Tuning an antibody Fv against ribosome hibernation promoting factor

The starting design is an antibody Fv whose heavy chain sits mainly against a charged helix of ribosome hibernation promoting factor, while its light chain covers the neighboring strands.

Target sequence: MQITIRGHHLSITPAIEENIRDRFTQMTKHIDQVNSMQVKLSKDHQLDKRSKKGSANHIAEAIVRLPGIELFAQASADDMYNAITKLTDKLKRQLDKHRKMQLDYQPMEILAT

Starting design: VH: EVKLVESEGGLVQPGSSMKFSCTASGFTFSRYDMAWVRQVPGKGLEWVANIDADTGEADYLDSLKSRFIISRDNAKNILYLQMSSLKSEDTATYYCARANYLGSMDYWGQGTTLTVSS VL: DIVMTQSQKFMSTSVGDRVSVTCKASQNIFFILAWYQQKPGQSPKALIYSASKRQSGVPDRFTGSGSGTDFTLTINNVQSEDLAYFCQQSVDLPYTFGGGTKLEIK

Computed backbone of the complex, before any changes:
Amino acid sequence: MQITIRGHHLSITPAIEENIRDRFTQMTKHIDQVNSMQVKLSKDHQLDKRSKKGSANHIAEAIVRLPGIELFAQASADDMYNAITKLTDKLKRQLDKHRKMQLDYQPMEILAT
Amino acid sequence: EVKLVESEGGLVQPGSSMKFSCTASGFTFSRYDMAWVRQVPGKGLEWVANIDADTGEADYLDSLKSRFIISRDNAKNILYLQMSSLKSEDTATYYCARANYLGSMDYWGQGTTLTVSS
Amino acid sequence: DIVMTQSQKFMSTSVGDRVSVTCKASQNIFFILAWYQQKPGQSPKALIYSASKRQSGVPDRFTGSGSGTDFTLTINNVQSEDLAYFCQQSVDLPYTFGGGTKLEIK
């Protein structure tokens, strides 16, 4: 499994990297082939300078490429671990919905031909 | 063939309530997220609400969430939009739509017009 | 909110022409963009999802391109009908649409 992790305006700690790898591996454990995963973590520095409280300034985004399909999600939170959790939850929901739609699409197209 | 048919629209006074229904056919309704999108004549489209196929959880345009309720009946293949405390700015054509896995609307109903006039 | 801008509200063209409709997002939406067509008096019809993937039944004279913030719907062999085109992002709530571009056929 190929997971590329980048930080944009922040350093990726070993703890953050391990959290990402564990969660993405768990999310994809029942998938035969994952072509690539690209994860980008960032922090919005321009929101730092105000009386900003509870602001969702930690941003996590990912592109997951499977055979014939691309998933994308973005999430933000007041801490990076929560942002990563929201991110992986969104990606899992996309995957589940696509799989359900494929089942519906296949039977109807086959019958039409 | 996918079909989405909205219930008849109407003319109501400000402060009134109204409920639209949308009858779905030609696909397994319970597998698809559904949405309402509205259009003021001569203006752009505005997303109103989504409802999740699996959990039944709803998302709303923030300005509408206190007054609008999206719901679904998977046994009857019907999507609903309950609207309360209607205002003149709610005047629009309302479309029932089916969402794909990325949240794009892949099929649209014919639309139903709500007019809110004092 | 993510603002979707279609800077040309009207475009004049002729039957058979090649035309490009543009859409710009106020922030990165990656490839999570859809295009819709609307005929006068009718509901929108899906053309493109995921920036470049055609919906079933959509002819290949419609092509979508772009990523990030700048997107284009290219229409080859424009037909004789006045049509409006809208873009939409679904990367983050609220989902938002462009203001539309109407082709005026001469």

Numbering is sequential along each chain, not an antibody scheme. All structures and outcomes here are computed predictions, so real binding may differ. Each step is compared with the reference, meaning the best design so far.

1. Heavy-chain N100R replaces an asparagine that only grazes target M101. Applied to the reference, the change is predicted to disfavor binding. The variant has no reliable pose, so it is only a guess that a long, positive side chain fits poorly beside this lysine-bearing helix.

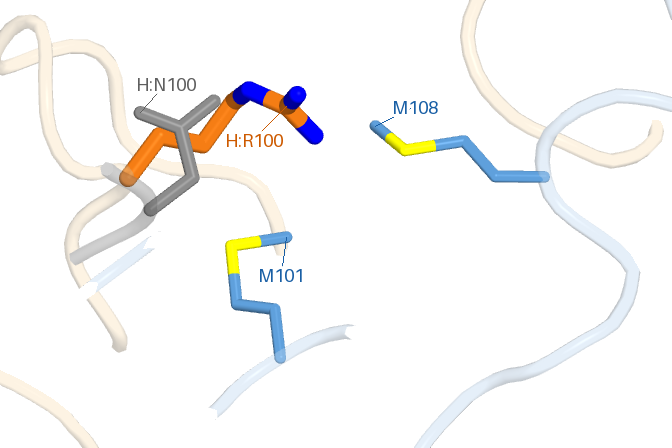
Heavy-chain N100R near target M101 and M108, with the old side chain gray, the new one orange and target residues blue. Throughout, dashed lines are the polar contacts of just the one model drawn; the text follows the consensus of the predictions, so the two can differ.

2. Heavy-chain D52Y replaces an aspartate salt-bridged to target R93 and K97, and light-chain F31L replaces a ring lying against target I63, E70 and F72. The substitutions are expected to reduce affinity sharply. No trustworthy pose emerges. Losing either the charge pairing or the broad aromatic surface could be responsible.

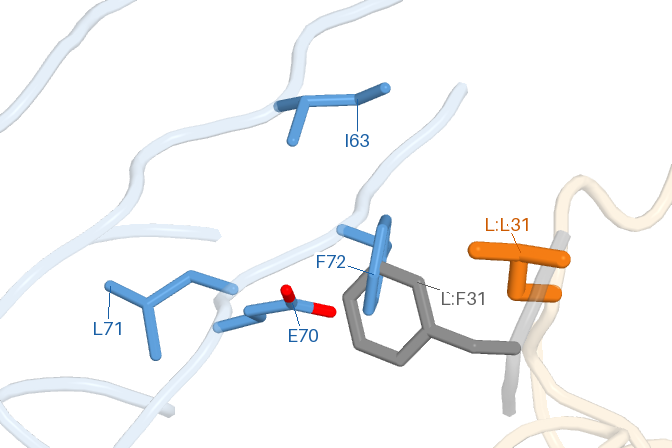
Light-chain F31L with target I63, E70, L71 and F72.

3. Heavy-chain Y32R and D33N alter a tyrosine that contacts target M101 and hydrogen-bonds to D104, and an aspartate paired with target K97. This binder is predicted to underperform the reference badly. Its placement is uncertain, but adding a positive charge and removing a negative one near target K97 plausibly spoils the electrostatic match.

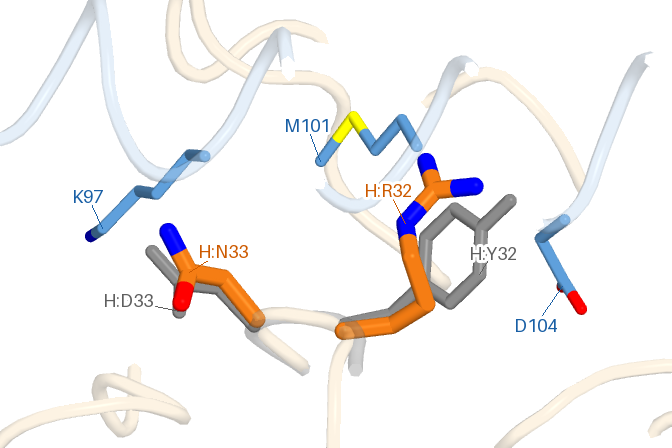
Heavy-chain Y32R and D33N, laid onto the earlier pose, with target K97, M101 and D104.

4. Heavy-chain Y32E and D52G replace the tyrosine on target M101 and D104 and the aspartate bridging target R93 and K97. In the modelled complex, the variant binds far less favorably than the reference. The pose is unresolved. Glutamate may repel target D104, and glycine cannot form salt bridges.

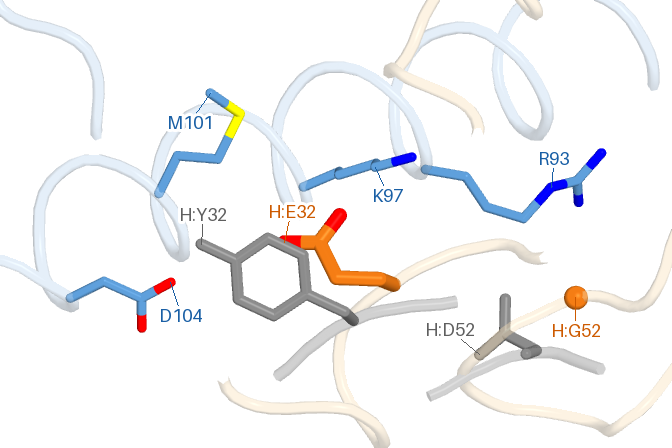
Heavy-chain Y32E and D52G with target R93, K97, M101 and D104.

5. Heavy-chain R31F replaces an arginine that rests on target L103 and forms a salt bridge with D104. The change is predicted to favor binding strongly, and this becomes the reference. The ring lies against target K100 and D104, while heavy-chain D52 loses its bridge to target R93. Lysine has a long hydrocarbon stem, so covering it with a ring probably beats placing another positive charge nearby.

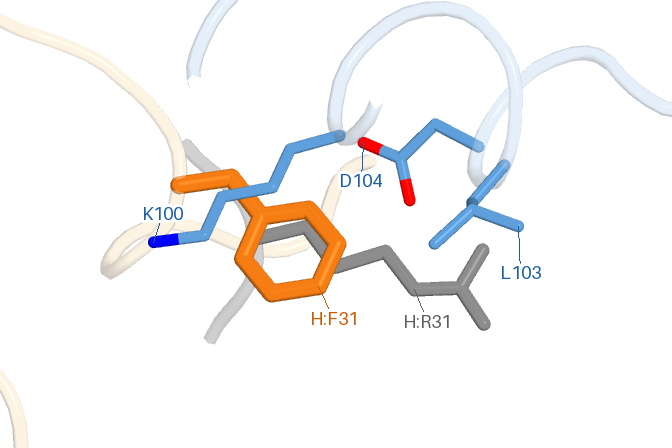
Heavy-chain R31F with target K100, L103 and D104.

6. Heavy-chain Y101F removes the hydroxyl from a tyrosine that contacts target I69, L71 and H98 and hydrogen-bonds to the E70 backbone. Predicted affinity is about unchanged, so the reference stays. The pose shifts, and the ring meets target L71, K97, H98 and M101. Heavy-chain N100 also gains contact with target M101, and light-chain F31 with target L71. The new packing may offset the lost hydrogen bond.

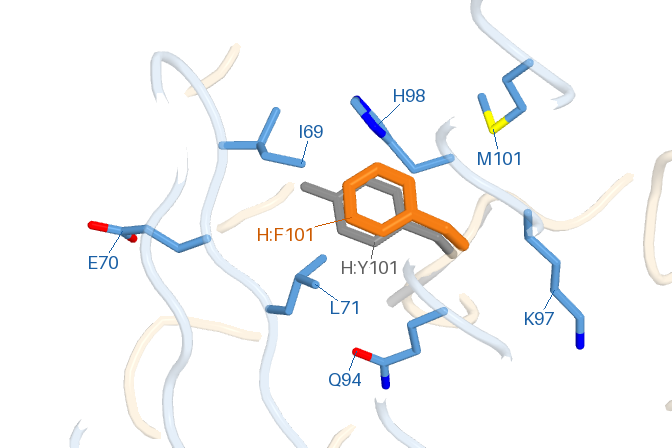
Heavy-chain Y101F with target I69, E70, L71, K97, H98 and M101.

7. Light-chain V91N replaces a valine nestled against target F72. The binder is expected to underperform the reference. Asparagine makes no lasting contact, and light-chain I32 also loses target F72, although light-chain F31 picks up target L71. A small polar amide seems a poor partner for that aromatic patch.

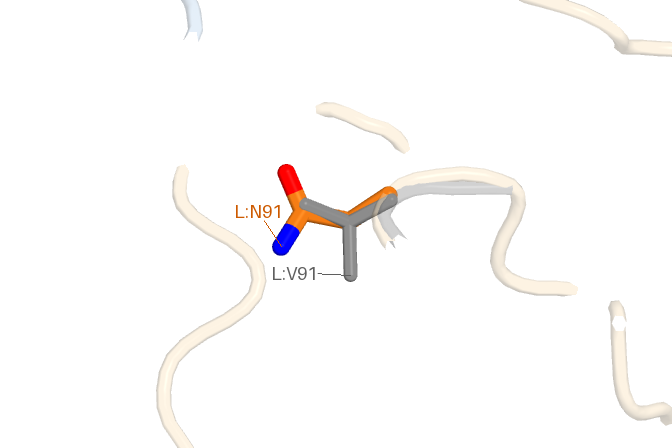
Light-chain V91N, with the old binder laid onto the new pose and no target residue near enough to draw.

8. Heavy-chain F31G removes the ring covering target K100 and D104. The variant is computed to bind far less favorably than the reference. Glycine only brushes target K97 and K100, and heavy-chain T28 loses its backbone hydrogen bond to target D104. The ring likely supplies packing and also steadies its loop.

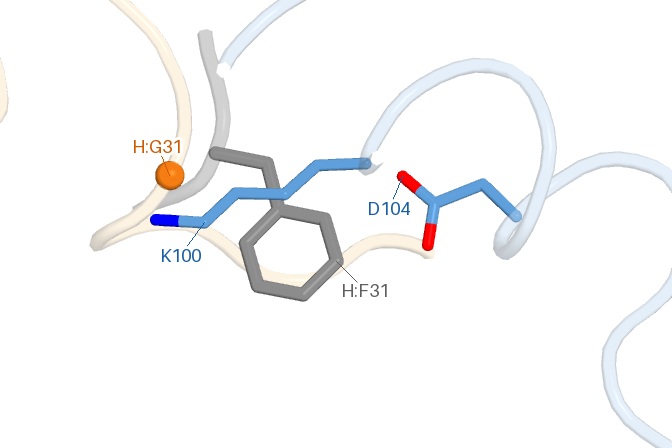
Heavy-chain F31G with target K100 and D104.

9. Heavy-chain F31Y adds a hydroxyl to that same ring, and light-chain D92S replaces an aspartate with no stable target contact. Together they are predicted to favor binding, and both enter the reference. Tyrosine keeps target K100 and D104, while serine skims target Q74. Heavy-chain D52 regains its bridge to target R93, and light-chain K53 hydrogen-bonds to the target G68 backbone. These indirect gains may explain the result, but neither change can be credited alone.

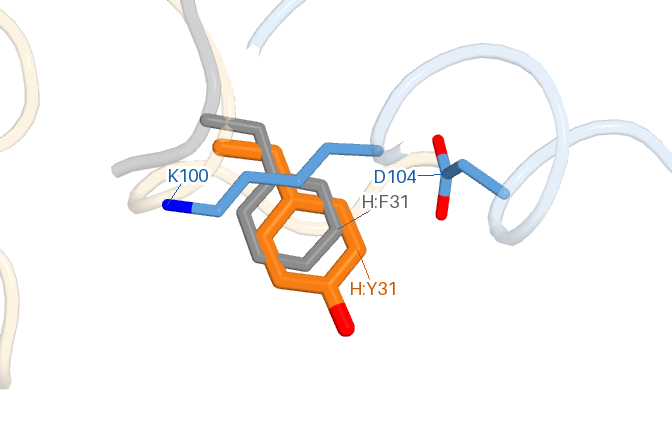
Heavy-chain F31Y with target K100 and D104.

10. Heavy-chain D106F replaces an aspartate just reaching target M101, and light-chain V91Q replaces the valine on target F72. The substitutions reduce predicted affinity. Phenylalanine finds no steady partner, while glutamine still meets target F72. Heavy-chain Y101 loses target K97, and light-chain K53 loses its bond to target G68, suggesting that one or both changes disturb the wider fit.

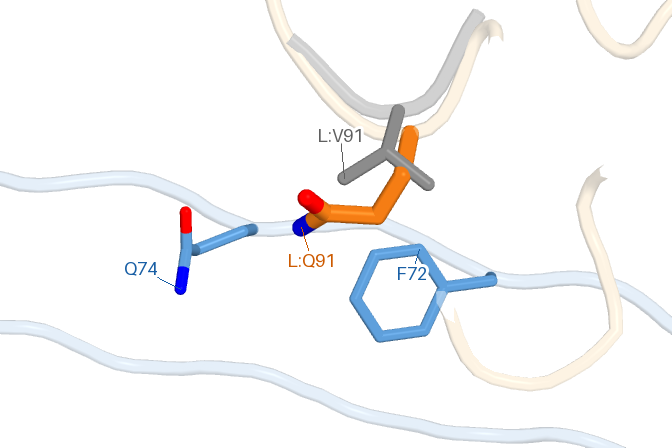
Light-chain V91Q with target F72 and Q74.

11. Heavy-chain Y32F and D52G alter the tyrosine hydrogen-bonded to target D104 and the aspartate paired with target R93 and K97. This binder is predicted to fall short of the reference. Phenylalanine stays against target M101 and D104 without the hydrogen bond, and glycine makes no lasting contact. The penalty is milder than in step 4, perhaps because the ring survives, though the reference also differs.

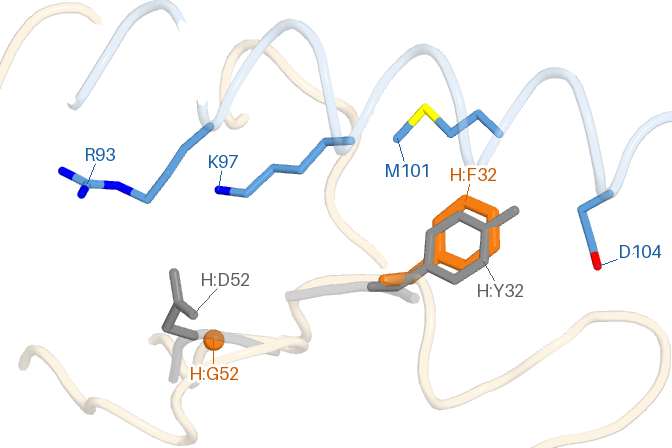
Heavy-chain Y32F and D52G with target R93, K97, M101 and D104.

12. Heavy-chain Y32F, at the tyrosine bonded to target D104, now accompanies heavy-chain Y101H, at the ring against target L71, K97 and H98. The modelled variant binds less favorably than the reference. Histidine instead contacts target I69 and hydrogen-bonds to the E70 backbone. Heavy-chain F32 lacks the bond to target D104, and the light-chain K53 bond to target G68 goes too. The new interactions apparently cannot repay those losses.

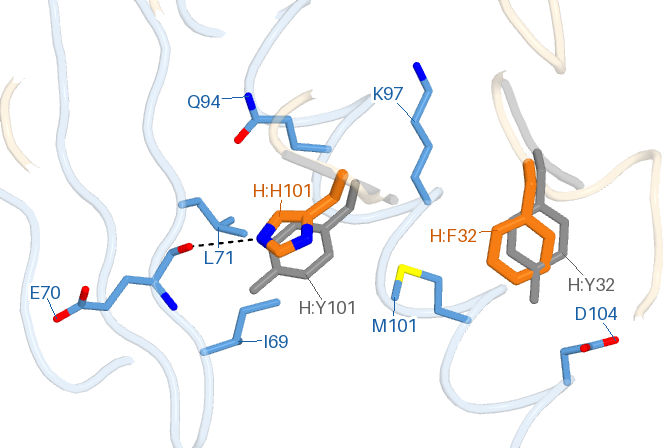
Heavy-chain Y101H and Y32F with target I69, E70, L71, K97, M101 and D104.

13. Light-chain Q55F replaces a glutamine with no persistent target contact. The change is predicted to be roughly binding-neutral and is not kept. Phenylalanine does not engage the target either, which probably explains the tie, although heavy-chain D52 loses its bridge to target R93.

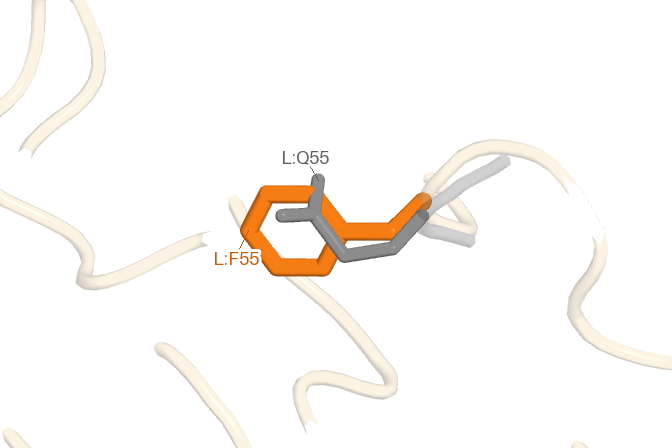
Light-chain Q55F, with no target residue near enough to draw.

14. Heavy-chain D33G and L102N replace the aspartate lying against and salt-bridged to target K97, and a leucine lightly touching target E70, F72 and Q94. The substitutions are expected to reduce affinity. Neither new residue holds a contact, and light-chain K53 loses target G68, though heavy-chain Y101 gains target M101. The missing salt bridge is a likely cause, consistent with step 3, but it is not isolated.

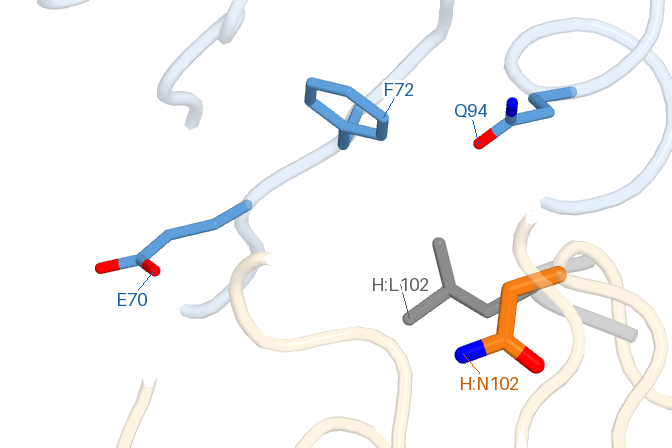
Heavy-chain L102N with target E70, F72 and Q94.

15. Heavy-chain Y31F takes the hydroxyl off the ring on target K100 and D104, and light-chain I32V shortens a side chain on target F72. The binder about matches the reference in predicted binding, so neither change is kept. Both residues retain their contacts. This hints that the hydroxyl matters little and that light-chain D92S may have helped in step 9.

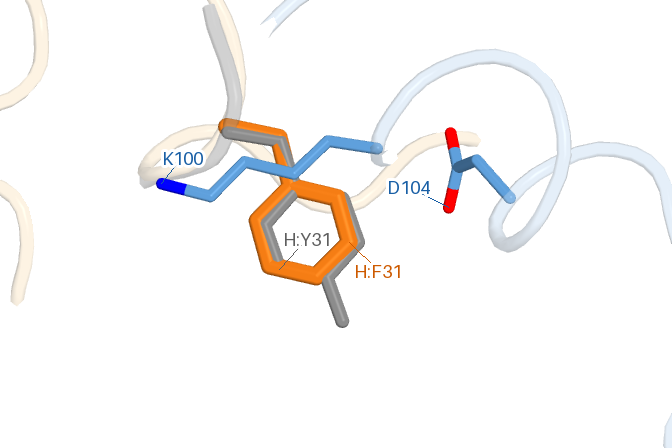
Heavy-chain Y31F with target K100 and D104.

16. Light-chain F30S and I32V shrink a phenylalanine on target I63 and F72 and an isoleucine on target F72. The variant is computed to bind more favorably and becomes the reference. Both smaller residues still reach target F72, serine gives up target I63, and heavy-chain Y101 gains target M101. Less bulk may let the Fv settle better, though the contacts do not show which change matters more.

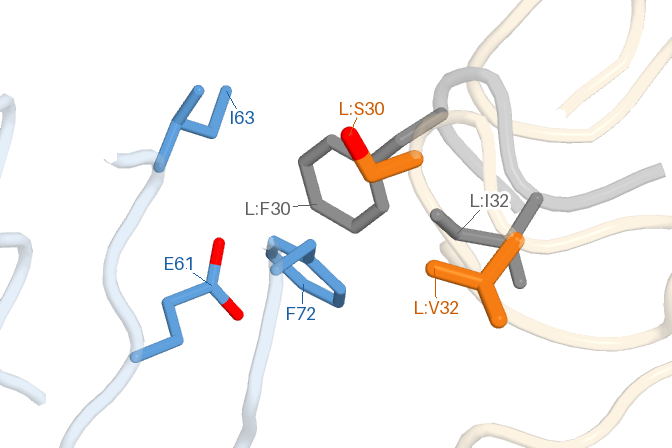
Light-chain F30S and I32V with target E61, I63 and F72.

The best design overall carries heavy-chain R31Y and light-chain F30S, I32V and D92S. It is predicted to bind far better than the start, with a confidently modelled interface.

Final design: VH: EVKLVESEGGLVQPGSSMKFSCTASGFTFSYYDMAWVRQVPGKGLEWVANIDADTGEADYLDSLKSRFIISRDNAKNILYLQMSSLKSEDTATYYCARANYLGSMDYWGQGTTLTVSS VL: DIVMTQSQKFMSTSVGDRVSVTCKASQNISFVLAWYQQKPGQSPKALIYSASKRQSGVPDRFTGSGSGTDFTLTINNVQSEDLAYFCQQSVSLPYTFGGGTKLEIK

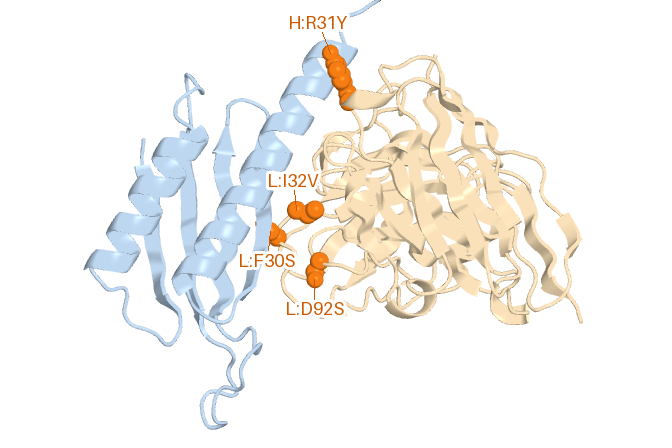
The final complex, with the target pale blue, the binder pale orange and side chains that differ from the start as orange spheres.

So what does this target want? Along its helix, the predictions favor acids and aromatic rings. Heavy-chain D33 and D52 pair with target R93 and K97, and heavy-chain D54 with target K100. The clearest preference is for phenylalanine or tyrosine at heavy-chain 31, over target K100 and D104. Heavy-chain T28 and Y32 hydrogen-bond to target D104, and tyrosine or phenylalanine at heavy-chain 101 spans target L71 and the helix.

On the strands, the predictions favor surrounding target F72 with light-chain F31 and compact hydrophobic residues at light-chain 32 and 91, with serine acceptable at light-chain 30 and 92. They disfavor arginine or glycine at heavy-chain 31, arginine at heavy-chain 100 and asparagine at light-chain 91. Replacing heavy-chain Y32, D33 or D52 also looks risky, though that evidence comes entirely from paired changes.